The target was subtilisin inhibitor 1 from the grass family (Poaceae), with this sequence: MDVSMSFKANKKSPAPPSHEKSSWPELVGVQATLAATAIAHDRPDVAVEVLPPGAFLVPGANPKRVRVFINGHGAVAKTPRVG

The starting design was a 94-residue minibinder: SIKERLKQELKDLKDFLEDFKKDPGDEETYPESGISYKKMELFAVGTTFFVALRQKAKDKDFKKEAYRLGIEVAQATEDKFFEEVVKKELEKLQ

This is the structural model for those sequences.
């Protein structure tokens, strides 16, 4: 289908709206540098904050931040989310 | 400003690295890895700064300075993957 070939090019169309992705469950267990880089690529509008176990957290949700909590191996410990 | 914040963060990271070199804090470690709490904190702060730098820094000379510090942090935390990534970014600026 020639429209399918054009549609294939459109399937490679502009990146999905990055502002819509708000969680990264696929990154649990991933090395923190790789994960933080991926989050920043998906959402260039958010600040990514990598946090070791037991880090002090400033209270309050922030729609322009993703906190990445890491375990004692330096891998993502739980699903990163906007907040 | 963003530029002023990044400059302050660079200074803070440099100060942390120098303190870590003097006192690595290896009395307290994660049992699963043997990594010191202080080394993990340096890794976390360094990674956070590196991502912010790549997202926001525009000045080529500042980026070079910051990436050189990133390599030192990667070496201090024994993170060969992070070291390789930052070295590649620095090469793109050459």
């Amino acid at each position: 289908m020639d429209v399918s070939m054009s549609f294939k090019a459109n399937k490679k169309s502009p990146a999905p709206p990055s502002h819509e992705k708000s969680s990264w469950p696929e990154l649990v267990g991933v090395q923190a540098t790789l994960a933080a880089t991926a989050i920043a690529h998906d959402r260039p509008d958010v600040a990514v904050e990598v946090l070791p176990p037991g880090a002090f957290l400033v209270p309050g949700a922030n729609p322009k931040r993703v906190r990445v909590f890491i375990n004692g191996h330096g891998a993502v410990a739980k699903t990163p989310r906007v907040g | 400003s963003i530029k002023e914040r990044l400059k302050q963060e660079l200074k803070d990271l440099k100060d942390f690295l120098e303190d870590f070199k003097k006192d690595p804090g290896d009395e307290e470690t994660y049992p699963e890895s043997g990594i010191s709490y202080k080394k993990m904190e340096l890794f976390a702060v360094g990674t956070t700064f590196f991502v912010a730098l790549r997202q926001k820094a525009k000045d080529k000379d500042f980026k070079k300075e910051a990436y050189r510090l990133g390599i030192e942090v990667a070496q201090a935390t024994e993170d060969k993957f992070f070291e390789e990534v930052v070295k590649k970014e620095l090469e793109k600026l050459q």

Every structure and effect on binding below was computed, and none was measured.

The site spanned a target helix bearing Ala32, Thr33, Leu34 and Ala36, the strand residues Val48, Val50 and Ile70, and neighbouring loops. The binder's second helix lay across this largely nonpolar surface, presenting Met40, Phe43, Ala44, Thr47 and Val51, while its Thr48 and Gln55 hydrogen-bonded to the target's backbone. Binder residues Tyr30, Glu32 and Ser33 met the target loop around Gly72, and binder Asp79, Phe81 and Phe82 met the target between Gln31 and Leu34.

Each round made changes to the template, meaning the best binder so far.

## Round 1: L69I/F81L

The predicted effect of L69I/F81L on binding was positive. In the binder's fourth helix, Phe81 had rested on target Thr33 and Leu34, whereas Leu81 met Gln31 and Leu34. Binder Met40 lost touch with target His73. Position 69, in the third helix, made no lasting contact either way, so a better fit of the smaller leucine was the likelier, though unproven, explanation. Both changes were carried forward.

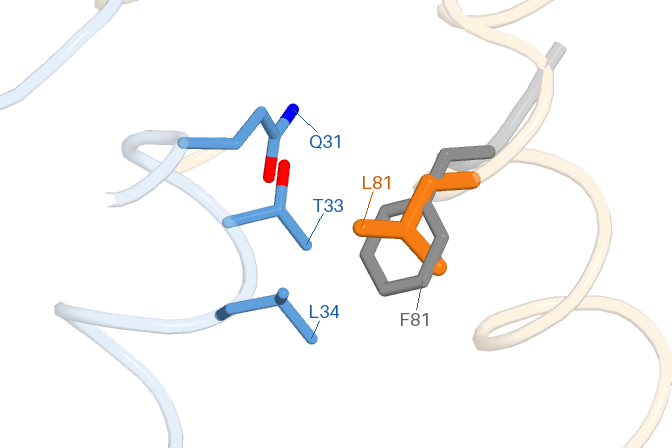
F81L beside target Gln31, Thr33 and Leu34, with the old side chain gray, the new one orange and target residues blue. Each close-up shows one of several predicted models, with close polar atoms joined by dashes; some don't hold up in repeat predictions, and the text doesn't count them.

## Round 2: Y30F/A44G/L81Y

For Y30F/A44G/L81Y, the prediction was that binding went sharply down. Without its hydroxyl, binder loop residue 30 kept target Pro53 but lost Gly72. Binder Ala44 had nestled against target Val50 and Pro52, while glycine only grazed Val50, and binder Tyr81 gave up target Leu34. Lost nonpolar packing, perhaps compounded by glycine loosening the helix, could explain the fall. The template stood.

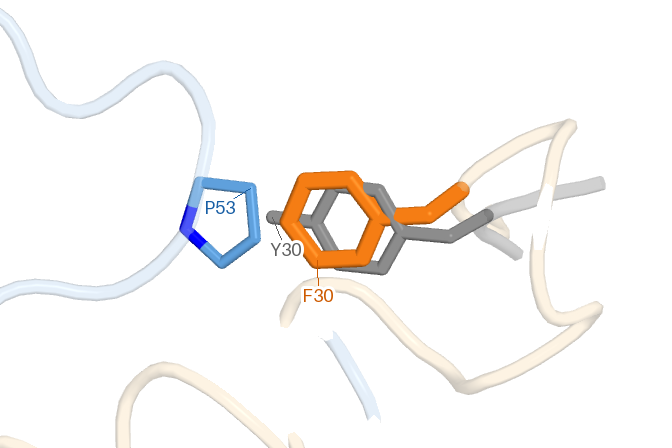
Y30F near target Pro53, with the old binder superposed on the new pose.

## Round 3: E32L/F43Y/A44Q

E32L/F43Y/A44Q was a large loss for predicted binding. The variant could not be placed reliably, leaving its contacts unknown. Binder Glu32 had hydrogen-bonded to the backbone of target Gly72, and binder Phe43 had covered target Ala32 and Ile70. A leucine side chain cannot hydrogen-bond, and glutamine may have crowded the space held by binder Ala44, but neither was tested alone. Nothing was kept.

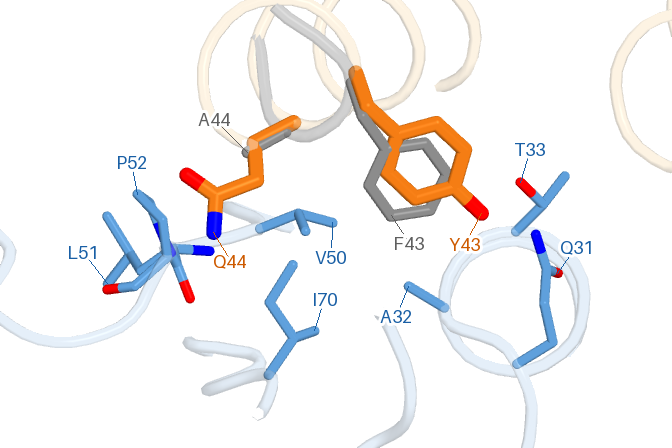
F43Y and A44Q overlaid on the earlier pose, near target Ala32, Val50, Pro52 and Ile70.

## Round 4: Y30H/T48K/R54N

What Y30H/T48K/R54N did, basically, was greatly reduce expected binding. No trustworthy pose emerged to explain it. The changes replaced the binder ring lying on target Pro53 and Gly72, the threonine bonded to the backbone of target Val50, and a second-helix arginine that brushed target Thr37. Disturbing several sites together may have been too much, and the variant was dropped.

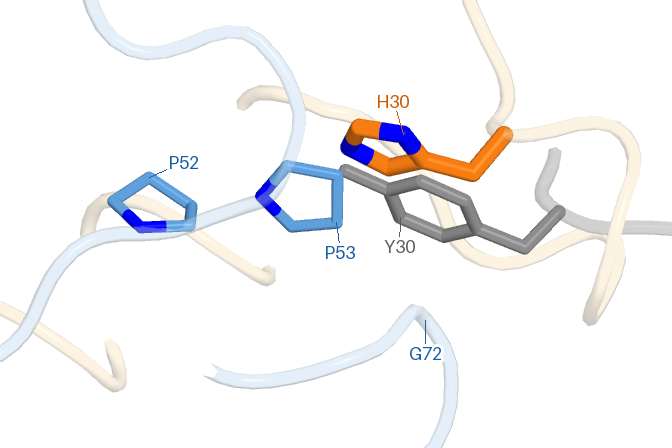
Y30H beside target Pro52, Pro53 and Gly72.

## Round 5: K56F/L81I/F82L

Placed in the template, K56F/L81I/F82L shifted modelled binding favorably. Binder Ile81 added target Thr33 to Gln31 and Leu34, while its neighbour Leu82 stayed on Thr33. In the second helix, Phe56 lightly reached target Pro44 and Val46, where lysine had made no steady contact.

New hydrogen bonds joined binder Thr47 to target Thr33 and binder Gln55 to the backbone of target Pro44, although binder Glu32 lost its bond to target Gly72. Compact aliphatic side chains may have let the binder settle more closely. All three changes entered the template.

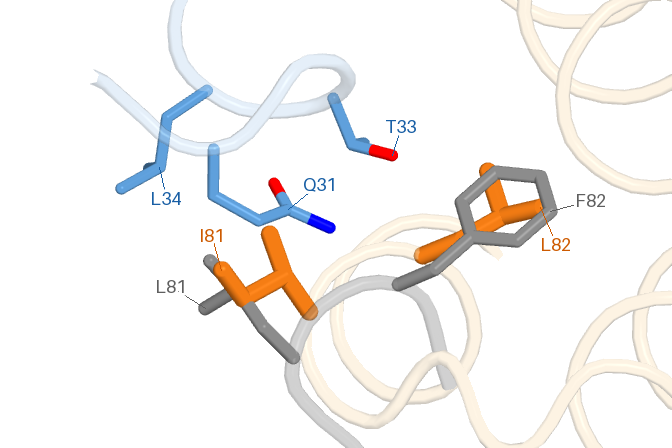
L81I and F82L beside target Gln31, Thr33 and Leu34.

## Round 6: D12N/E27K/M40L

Our calculations indicated that D12N/E27K/M40L was neutral toward complex formation. Binder positions 12, in the first helix, and 27, in a loop, stayed off the interface. Binder Leu40 kept target Ile70 and Gly72 and traded Gly74 for Pro52, while binder Glu32 slipped off Gly72. One hydrophobic side chain apparently stood in for another of similar size. The template was retained.

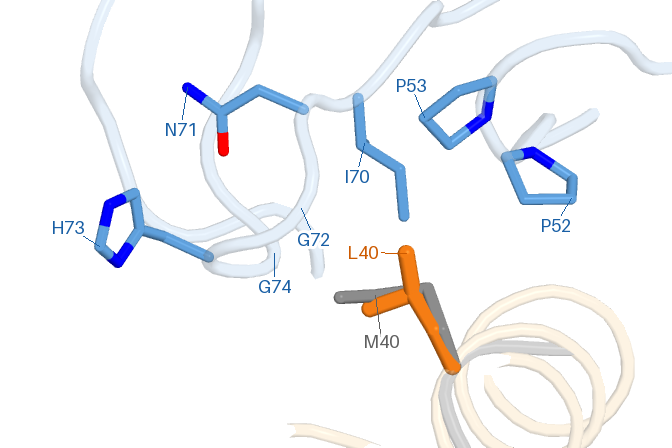
M40L among target Pro52, Ile70, Gly72 and Gly74.

## Round 7: E32R/F43N

The computed effect of E32R/F43N on binding was negative. Binder Arg32 let go of target Gly72 and His73, and binder Asn43 lost the ring's contacts with target Ala32, Ile70 and Gly74. Asparagine was probably too short and polar for that patch. Target Thr33 also lost its hydrogen bonds to binder Thr47 and Asp79 and its packing with Ile81, though it gained binder Val85. Both changes were discarded.

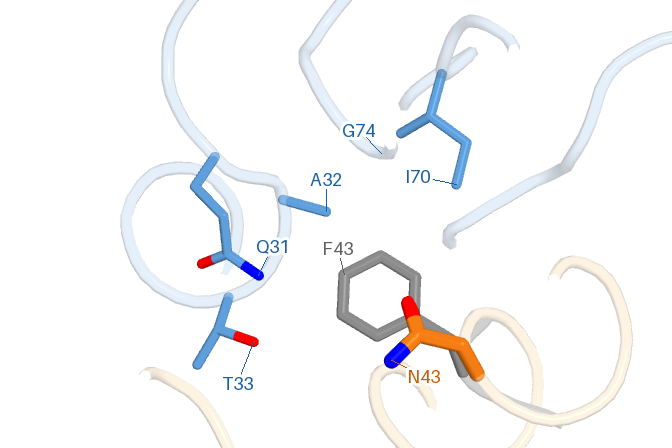
F43N near target Ala32, Thr33, Ile70 and Gly74.

## Round 8: F43W/T47N/L82Y

The call for F43W/T47N/L82Y was that predicted binding fell steeply. Binder Trp43 and Asn47 kept their predecessors' partners, but Tyr82 only skimmed target Gln31 and Thr33, and Thr33 lost its bond to binder Asp79 and its packing with Ile81. Larger rings may have unsettled this corner. Other contacts appeared, including binder Thr48 with target Glu49, so the contacts hardly explained so large a loss. The template stood.

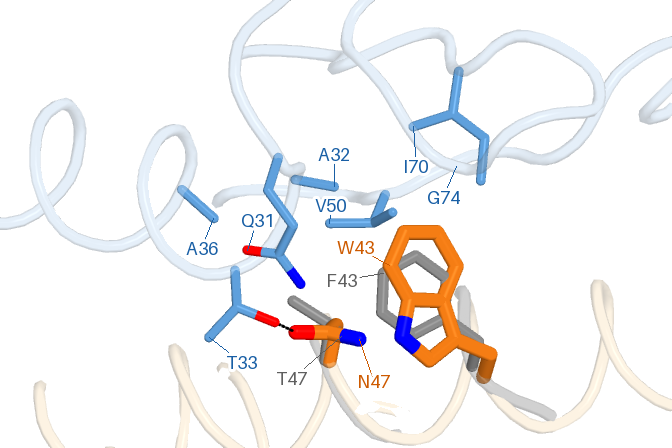
F43W and T47N beside target Ala32, Thr33, Val50 and Ile70.

## Round 9: K39Q/M40L

K39Q/M40L was binding-neutral in the prediction. In the second helix, neither Lys39 nor Gln39 engaged the target. Binder Leu40 lay on target Pro52 and Ile70, giving up Gly72 and Gly74, which suggested that the new nonpolar contact made up for the old ones. Neither change was adopted.

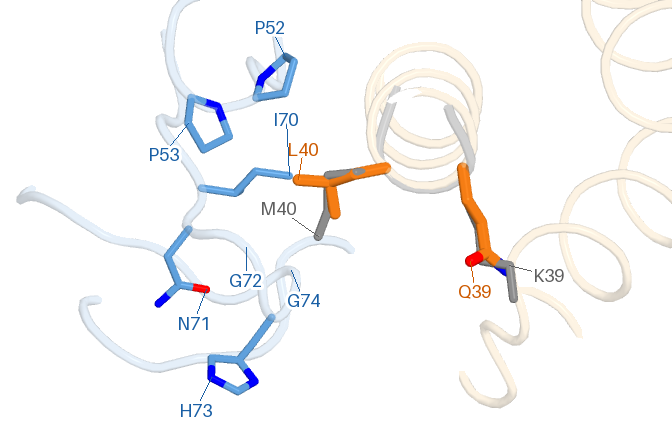
M40L and K39Q near target Pro52, Ile70 and Gly72.

## Round 10: K22E/M40L

In essence, K22E/M40L left modelled binding as it was. The charge reversal fell in the binder's first helix, off the interface. Binder Leu40 again swapped target Gly74 for Pro52, and binder Glu32 regained its backbone bond to target Gly72 without evident benefit. The template stayed.

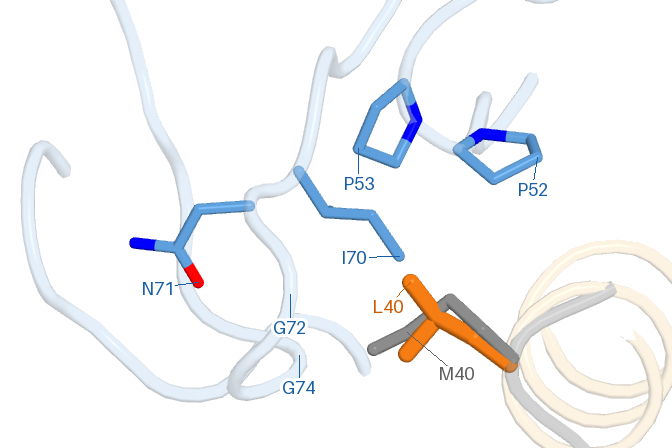
M40L near target Pro52, Ile70 and Gly72, with the old binder superposed on the new pose.

## Round 11: M40L/E91A

Placed in the template, M40L/E91A left expected binding about where it was. Binder Leu40 settled on target Pro52, Ile70 and Gly72, and position 91, in the fourth helix, had no regular partner before or after. Binder Phe56 picked up target Ala47, seemingly to little effect. These changes were not kept.

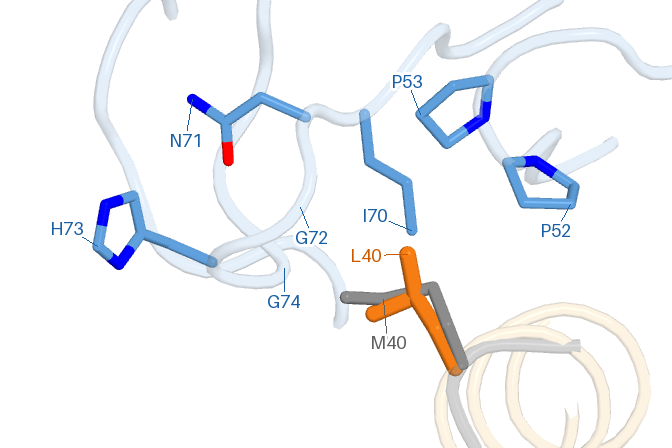
M40L beside target Pro52 and Ile70 through Gly74.

## Round 12: E32Q/T48F/D79S

Our calculations indicated that E32Q/T48F/D79S neither favored nor disfavored the complex. Binder Phe48 exchanged threonine's backbone bond to target Val50 for packing against target Val48 and Glu49. Binder Ser79 lost aspartate's bonds to target Gln31 and Thr33, binder Thr47 lost its bond to that same threonine, and binder Gln32 scarcely reached target His73. The added aromatic surface may have offset these losses. The template was unchanged.

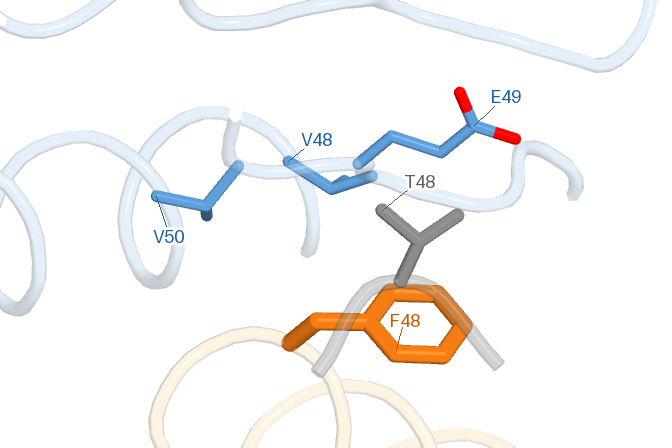
T48F against target Val48, Glu49 and Val50.

## Round 13: Q55I/F56Y

The effect of Q55I/F56Y on predicted binding was negative. Binder Gln55 had leaned on target Ala40 and hydrogen-bonded to the backbone of target Pro44 and Val46. Isoleucine, which lacks the amide, only brushed them. Binder Tyr56 remained as marginal as phenylalanine had been, so the missing hydrogen bonds were the more plausible cause. The pair was set aside.

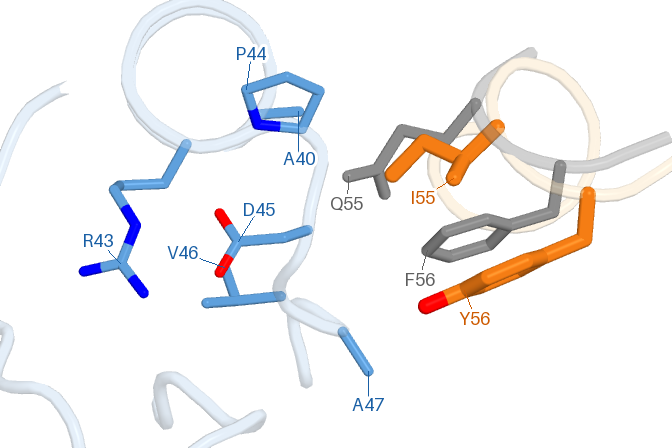
Q55I and F56Y near target Ala40, Pro44, Asp45 and Val46.

## Round 14: M40L/R54L

For M40L/R54L, computed binding came out flat. Binder Leu40 again met target Pro52, Ile70 and Gly72, and Leu54, like arginine, merely grazed target Thr37. Binder Glu32 recovered its bond to target Gly72, while binder Thr47 and Asp79 lost theirs to target Thr33, suggesting that these bonds could be traded. The template remained.

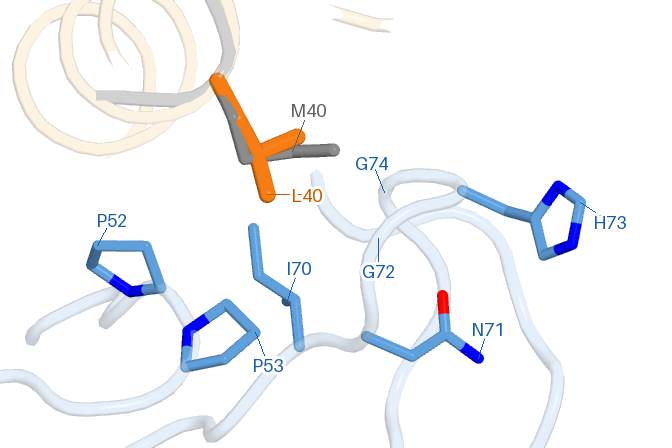
M40L alongside target Pro52, Ile70 and Gly72.

## Round 15: M40D/F43Q/D79S

M40D/F43Q/D79S was a heavy loss for modelled binding, and no dependable pose was found. D79S had been tolerated alongside other changes in round 12, which pointed toward binder positions 40 and 43. Both had covered target Ile70, where burying a carboxylate and an amide would likely cost their bonds to water with little return. Nothing was carried forward.

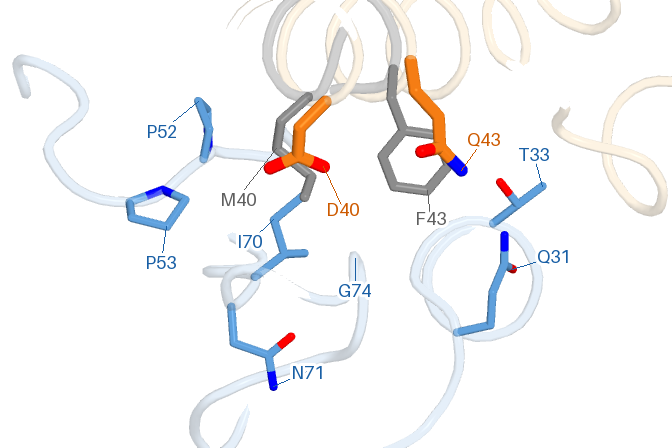
M40D and F43Q overlaid on the earlier pose, near target Pro52, Ile70 and Gly74.

## Round 16: E41A/F43Y

What E41A/F43Y did, basically, was leave predicted binding unchanged. Binder Tyr43 preserved the packing on target Ala32, Ile70 and Gly74 and added hydrogen bonds to Gln31 and the Gly74 backbone, perhaps only repaying the cost of burying its hydroxyl. Binder position 41, in the second helix, still just brushed target Pro52. The template stood, and E32L or A44Q now looked likelier to explain round 3.

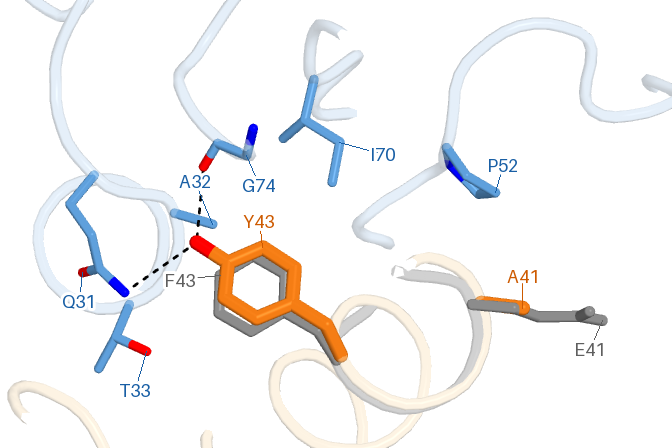
F43Y and E41A near target Gln31, Pro52, Ile70 and Gly74.

## Round 17: E32D/A44I/I81D

Placed in the template, E32D/A44I/I81D shifted computed binding very unfavorably. Binder Ile44 added target Ile70 to Val50 and Pro52, but binder Met40 lost Ile70, hinting at crowding. Binder Asp81 lost target Gln31 and put a charge against nonpolar Leu34, while the shortened binder Asp32 kept only a faint touch on target His73. Any of these could have contributed, and all were discarded.

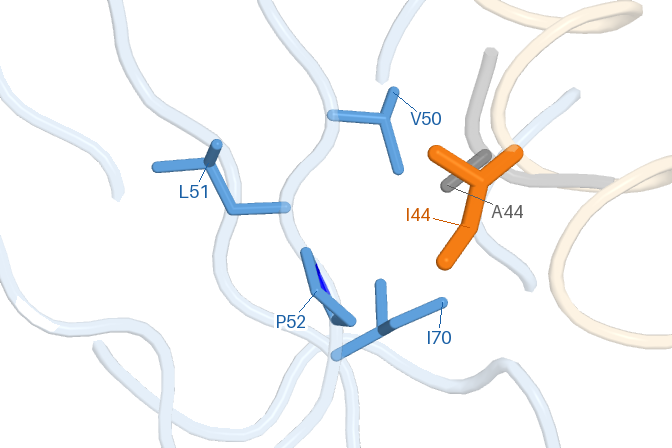
A44I beside target Val50, Leu51, Pro52 and Ile70.

## Round 18: V51K/D79N

Our calculations indicated that V51K/D79N strongly disfavored complex formation, leaving no reliable pose. Binder Val51 had sat against target Ala36, where a long, charged lysine probably fitted poorly. Asparagine might also have weakened binder Asp79's bonds to target Gln31 and Thr33, although the round 12 variant had managed without them. The template was kept.

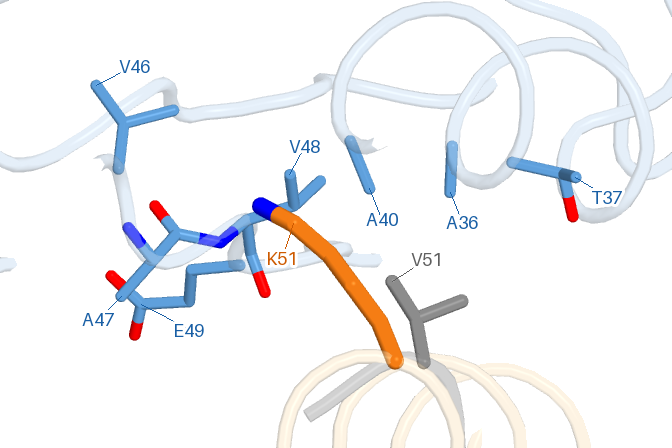
V51K overlaid on the earlier pose, near target Ala36, Ala40 and Val48.

## What the target wanted

The best design came from round 5. It differed from the start by K56F/L69I/F81I/F82L and was predicted to bind better, with a confidently modelled interface: SIKERLKQELKDLKDFLEDFKKDPGDEETYPESGISYKKMELFAVGTTFFVALRQFAKDKDFKKEAYRIGIEVAQATEDKILEEVVKKELEKLQ

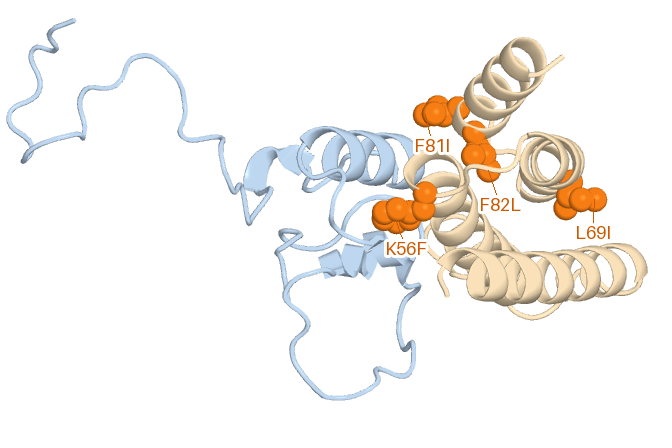
The final complex, with the target pale blue, the binder pale orange and side chains that differ from the start as orange spheres.

The predictions favored a mostly nonpolar face on the binder's second helix. This meant methionine or leucine at 40 and phenylalanine or tyrosine at 43 over target Ile70, alanine at 44 against target Val50 and Pro52, threonine at 47 by target Thr33, and valine at 51 on target Ala36. In the fourth helix, they favored aliphatic Ile81 and Leu82 around target Thr33 and Leu34.

At the edges, the favored binder used Gln55 to hydrogen-bond to the target's backbone, and Tyr30, Glu32, Ser33 and Ile35 to meet the target's Gly72 loop. The hydrogen bonds from binder Thr48 and Asp79 seemed more negotiable, at least with phenylalanine at 48.

The predictions argued against small polar or charged side chains at binder positions 40, 43 and 81, lysine at 51, glycine or bulky residues at 44, tyrosine at 81 or 82, and loss of the amide at 55. Because every round combined changes, each of these preferences remained an inference.